A binder to this Gcp-like domain-containing protein from Candidatus Falkowbacteria must cover a largely helical surface where small and nonpolar side chains lie among exposed aromatic rings and charges. The chemical problem is to bury the nonpolar parts without leaving polar groups short of partners.

Target sequence: MNLVIATENNKYFAVGLGGRKLQSFEILEERYQQSERLLDEIEKIIKKDKNELSDLGRIIVVIGPGDFSALRIGVATANALAYSLGIEVVGVRLNTWWLYLSYEQRLKKVWKVGLRQAQADTSKVKWVEPEYGREPNIG

Starting binder, a 72-residue minibinder: MSDEEKEAEEIVEKGLVKEFKKNFKELEEEVEFVEKHVSSPELKEFLLEQIRKERKAFSILYNLVKEKAEQQ

Computed backbone of the complex, before any changes:
């Protein structure tokens, strides 16, 4: 079972759960909610599907481009959970064209790419870092 | 667990701890920046509150990493 996390900006965040296909997801379009609500929403989506954290086999997380401070919480959450559970984490870069998609459709693209990257990469990546985004508004 | 597996897990743990310490330092620098350069009291309080929330979230995540590391 796979978990997907997207926090590339401060306008929203998304979590999703599924196997071969993205089956359940939540899009929260409220500014600055990642830090406060991300872990709770992950727990809720897993419980809603009658699963447990121990059922996870992989975490997919957006690593950029985007707002560095927003990406940081999503990446740290993915890394900490993956380490705690002993599972792999897959970092996905957003395609520029996906920024014109709805958040739901963007999450579906992240899901598909993340699974393809996991299948192609035999190294079993243990943690990821956020990639460089635009920085001028944060200092 | 083999010796190679123990070494690999130790490297990952040290890398994660280092990244969390870097994140905490970044948050401290952001507080300093906001306090020094943001003149609007309303904007300043809003930004400091977001940083406090982020720090709390990182503390929870860091504890997860430390608890797992202590099991080994």

Two binder helices meet the site, the first extending to the target's Trp127 loop and the second crossing its Leu39, Ala76 and Ala80. Each candidate carries edits to the template, the best design so far. All structures and binding effects are computed, and only experiment could confirm them.

The first candidate combines E13D and E26Y. Binder Glu13 lies against the target's Tyr83, while Glu26 touches Phe68 and forms a salt bridge with Arg72. Computed binding goes down. Asp13 hydrogen-bonds to Tyr83 and Tyr26 contacts both former partners, but ring packing may be a poor substitute for a polar bond to arginine.

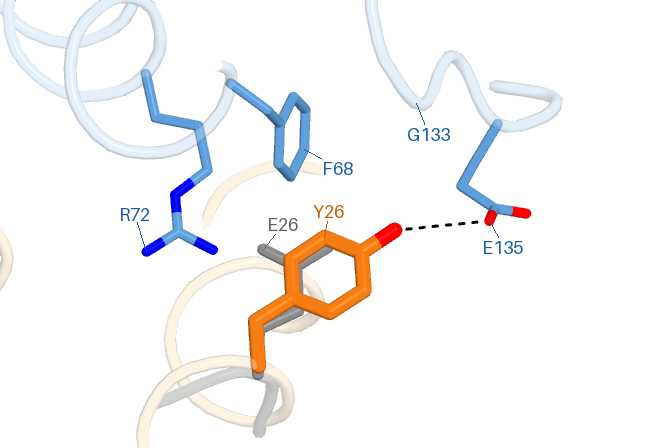
E26Y near the target's Phe68 and Arg72, with the old side chain gray, the new one orange and target residues blue. In every panel, a dashed line is a polar contact in that particular model; the text goes by what most predictions agree on, which may be fewer bonds.

F20M and Q50V replace a ring resting on the target's Ala76 and a glutamine grazing its Tyr32. The pair is predicted to be neutral. Met20 only brushes Ala80, whereas Val50 settles against Tyr32, so a loss and a gain may cancel.

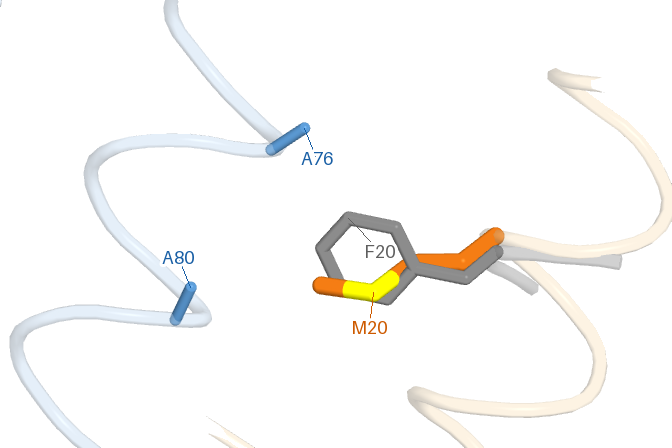
F20M with the target's Ala76 and Ala80.

L61M alters a leucine seated among the target's Leu39, Ala76, Thr77 and Ala80, and A69D an alanine at the fringe of Tyr83. Predicted affinity is much lower. Met61 loses Ala76, and Asp69 remains peripheral. Branched leucine probably fits this patch better, although the added charge could contribute.

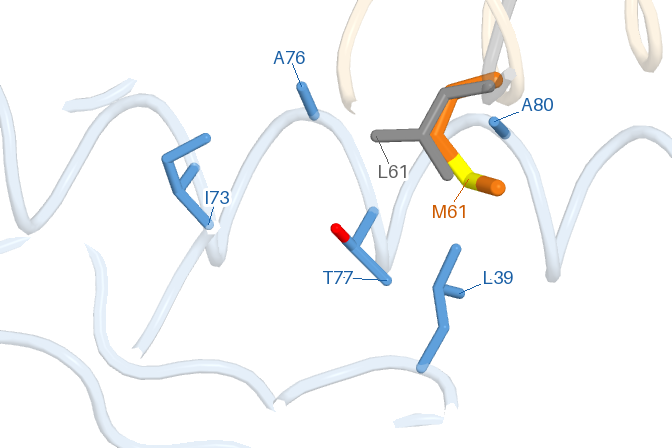
L61M among the target's Leu39, Ala76, Thr77 and Ala80.

Next come N23S, K53V and I60M. Binder Asn23 leans on the target's Arg72, Lys53 pairs with Glu36, and Ile60 scarcely reaches Leu39. This candidate is expected to be a weaker binder. Val53 touches Ser35 and Glu36 but cannot form the salt bridge, and Ser23 largely withdraws from Arg72. Either loss could matter, while Met60 stays marginal.

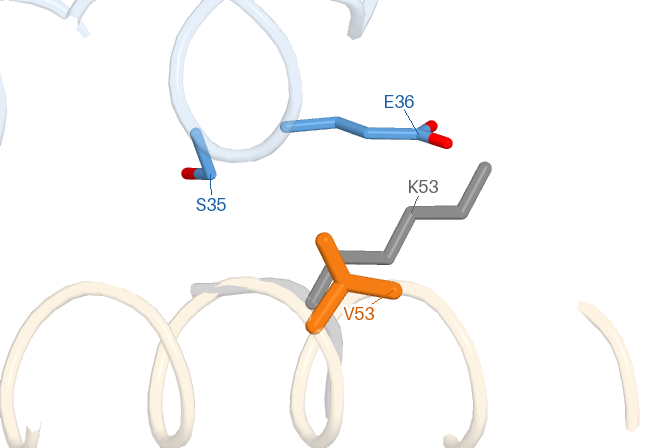
K53V beside the target's Ser35 and Glu36.

F20I and E30K change the ring on the target's Ala76 and a glutamate paired with its Arg72. Computed binding drops sharply. Ile20 finds no lasting contact, and Lys30 puts a positive charge beside the arginine. Repulsion and lost packing plausibly act together.

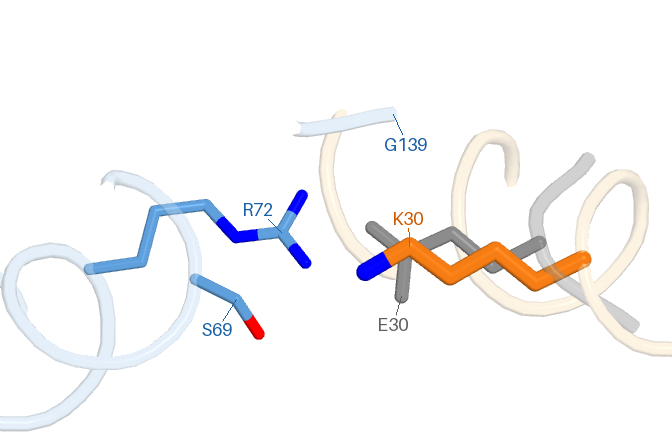
E30K near the target's Ser69 and Arg72.

E13V, E54T and F58Y alter, respectively, a contact with the target's Tyr83, another salt bridge to Arg72, and a ring lying across Arg72, Ile73 and Ala76. The combination is predicted to be deleterious. Val13 still meets Tyr83 and Thr54 hydrogen-bonds to Ser35, but neither Thr54 nor Tyr58 engages Arg72, a likely cost.

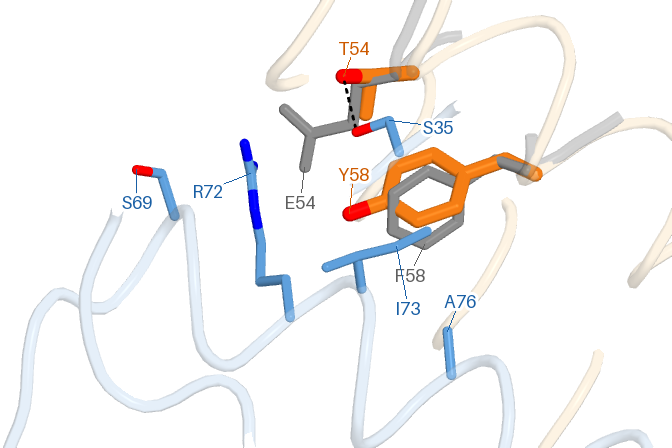
F58Y and E54T around the target's Ser35, Arg72, Ile73 and Ala76.

In the first helix, V12T replaces a valine touching the target's Lys126, and G15A a glycine just within reach of Trp127. Predicted affinity is higher, and this candidate becomes the template. Thr12 contacts Tyr83, Lys126 and Trp127, while the Ala15 methyl meets the tryptophan ring. Alanine also favors helix more than glycine does, so either packing or stability may be responsible.

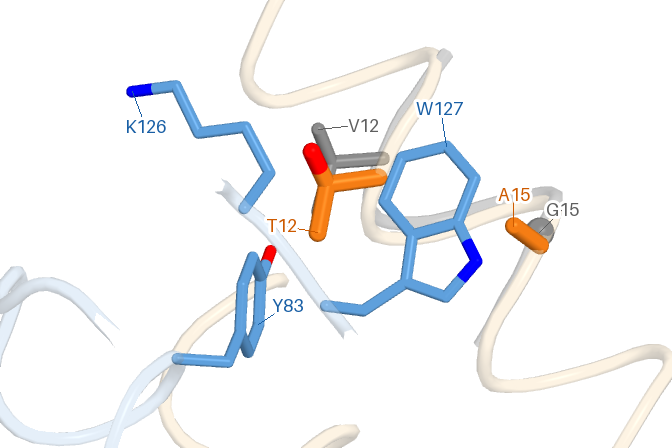
V12T and G15A with the target's Tyr83, Lys126 and Trp127.

F33Y adds a hydroxyl to a ring that, in the new template, touches the target's Ile138. Computed binding is essentially unchanged. Tyr33 holds no steady contact, suggesting that the Ile138 interaction is dispensable.

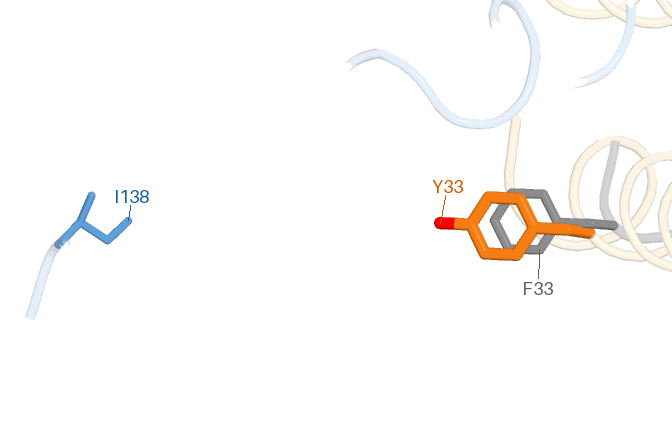
F33Y near the target's Ile138.

L64M changes a leucine that skims the target's Leu81 and Ser84. The edit is predicted to be neutral. Met64 reaches Leu39 and Leu81, but extra contact at this edge apparently adds little.

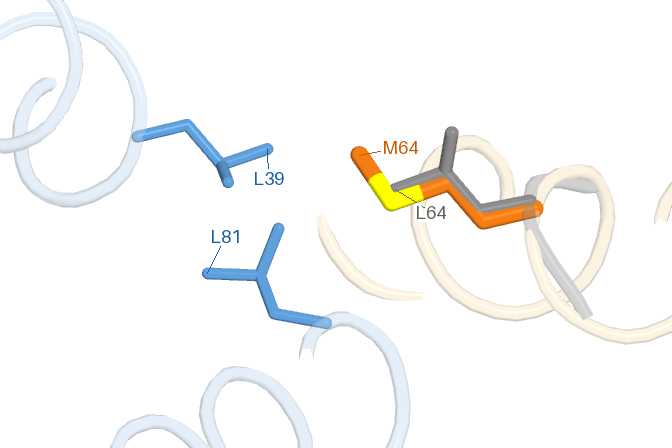
L64M with the target's Leu39 and Leu81.

T12E, K53E and L61Q alter the threonine by the target's Trp127, the lysine paired with Glu36, and the leucine on the Leu39 and Ala76 patch. The candidate is expected to be a far weaker binder. No reliable bound arrangement emerges, so its contacts are unknown. On chemical grounds, Glu53 could repel Glu36, and Gln61 would bury an amide among mostly nonpolar groups.

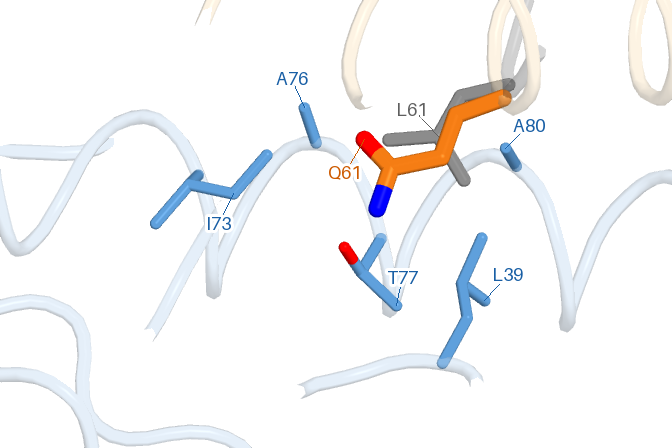
L61Q overlaid on the template's pose, among the target's Leu39, Ala76, Thr77 and Ala80.

E13H exchanges the glutamate against the target's Tyr83 for histidine. Predicted affinity stays about level. His13 keeps the contact and adds a hydrogen bond, which may merely replace one to water.

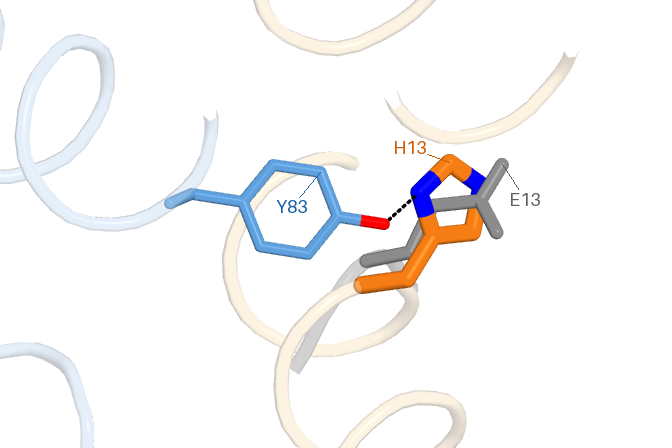
E13H beside the target's Tyr83.

Q50Y enlarges the residue grazing the target's Tyr32, and V65M lengthens one nestled against Ala80 and Tyr83. Computed binding goes down. Tyr50 meets Tyr32, but binder Phe46 loses that contact, and Met65 gives up Ala80. Compact valine may better suit the space over this small alanine.

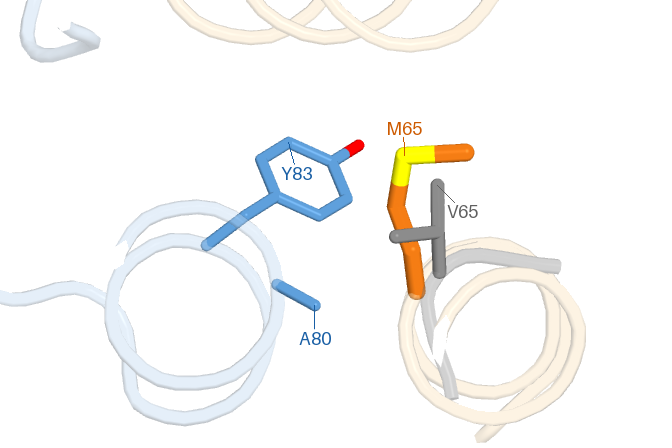
V65M with the target's Ala80 and Tyr83.

E54Y and L64F put rings in place of the glutamate touching the target's Ser35 and Arg72 and the leucine skimming Leu81 and Ser84. Together they are predicted to be strongly deleterious. Tyr54 contacts Ser35, Ser69 and Ile73 and hydrogen-bonds to Asn10, while Phe64 reaches Leu39. These gains apparently cannot offset the lost salt bridge or the added bulk.

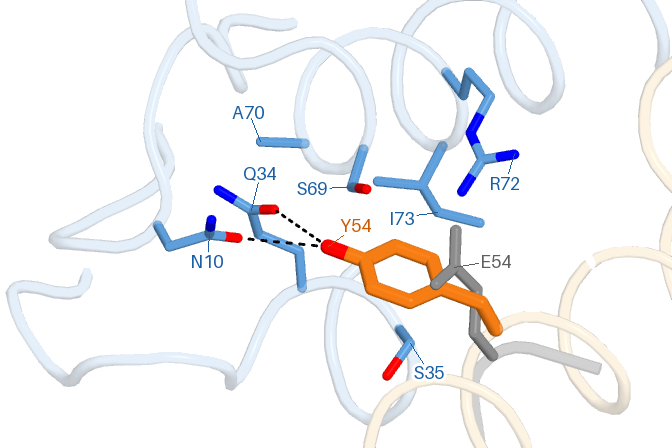
E54Y near the target's Asn10, Ser35, Ser69, Arg72 and Ile73.

A57L extends an alanine that touches the target's Ser35. Computed binding goes up, and the edit joins the template. Leu57 retains Ser35 and reaches Leu39, probably filling spare room beside the nonpolar patch under binder Leu61.

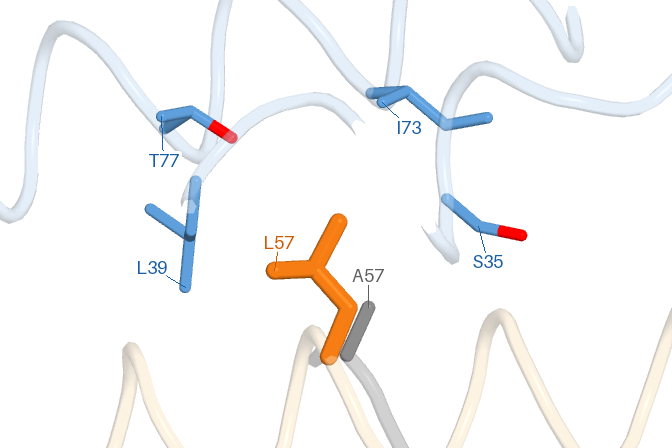
A57L among the target's Ser35, Leu39, Ile73 and Thr77.

L57W enlarges that leucine on the target's Ser35 and Leu39, while E13F replaces the glutamate on Tyr83. Predicted affinity is far lower. Phe13 keeps Tyr83, and Trp57 adds Leu38 and a hydrogen bond to Thr77. However, binder Leu61, Phe20 and Asn23 each lose a contact, suggesting that the larger rings disturb the helices' seating.

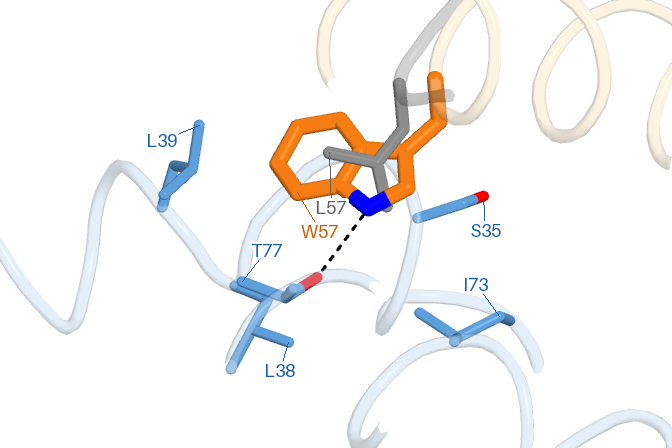
L57W among the target's Ser35, Leu38, Leu39 and Thr77.

E26Q removes the charge from the glutamate contacting the target's Phe68 and Arg72. Computed binding holds roughly steady. Gln26 keeps Phe68 and hydrogen-bonds to Arg72, so a polar partner seems sufficient here, even without a charge.

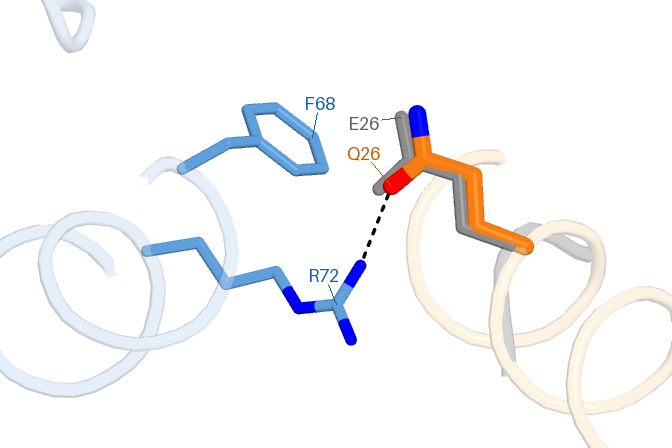
E26Q with the target's Phe68 and Arg72.

E13G, L16V and E19M reshape the first helix. Binder Glu13 touches the target's Tyr83, Leu16 spans Asn79, Tyr83 and Trp127, and Glu19 sits near the like-charged Glu129 in this template. The candidate is expected to be a stronger binder, and all three edits carry forward. Gly13 and Val16 retreat from Tyr83, with Val16 keeping its other partners, while Met19 rests on Asn79. Relief of repulsion is a plausible explanation, though no edit is tested alone.

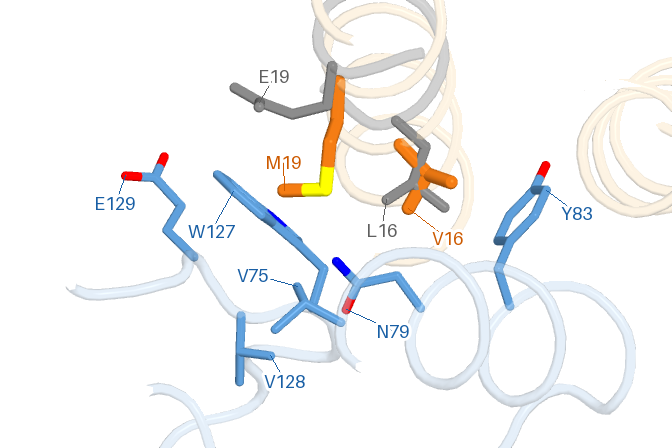
L16V and E19M near the target's Asn79, Tyr83, Trp127 and Glu129.

N23F replaces the asparagine on the target's Arg72, and L64M revisits the leucine skimming Leu81 and Ser84. The pair is predicted to be neutral, so the template stands. Phe23 spreads over Arg72, Ala76 and Pro130, while Met64 stays marginal. The contacts do not explain why this wider coverage brings no gain.

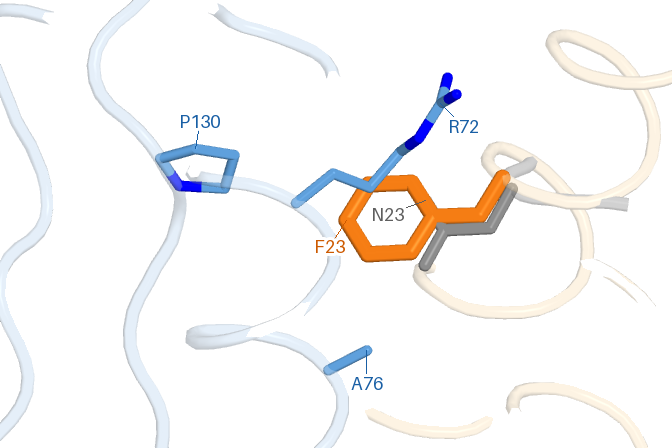
N23F with the target's Arg72, Ala76 and Pro130.

The best design carries V12T, E13G, G15A, L16V, E19M and A57L. Its modelled interface is confident, and its predicted affinity is much higher than that of the starting binder.

Final sequence: MSDEEKEAEEITGKAVVKMFKKNFKELEEEVEFVEKHVSSPELKEFLLEQIRKERKLFSILYNLVKEKAEQQ

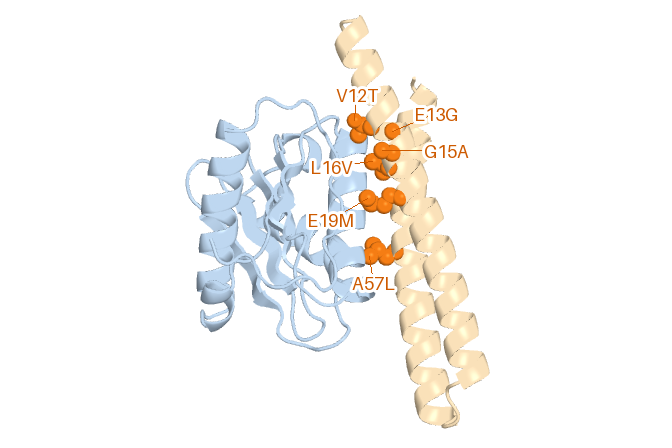
The final complex, with the target pale blue, the binder pale orange and side chains that differ from the start as orange spheres.

For this target, the predictions favor a closely fitted nonpolar center: binder Leu57, Phe58, Leu61 and Val65 over the target surface running from Leu39 across Ile73, Ala76 and Ala80, with Phe20 alongside. Leu57 has the most direct support, since most other edits come in groups. Around the target's Trp127 and Asn79, they favor modest, uncharged side chains at binder positions 12, 15, 16 and 19.

The favored charges are complementary, with binder Glu30 and Glu54 facing the target's Arg72, glutamate or glutamine at position 26, and Lys53 facing the target's Glu36. Positions 13, 33 and 64 tolerate some substitution. The predictions advise against like charges near those target residues, methionine or glutamine at binder position 61, and large rings at 54 or 57, even when such rings make additional contacts.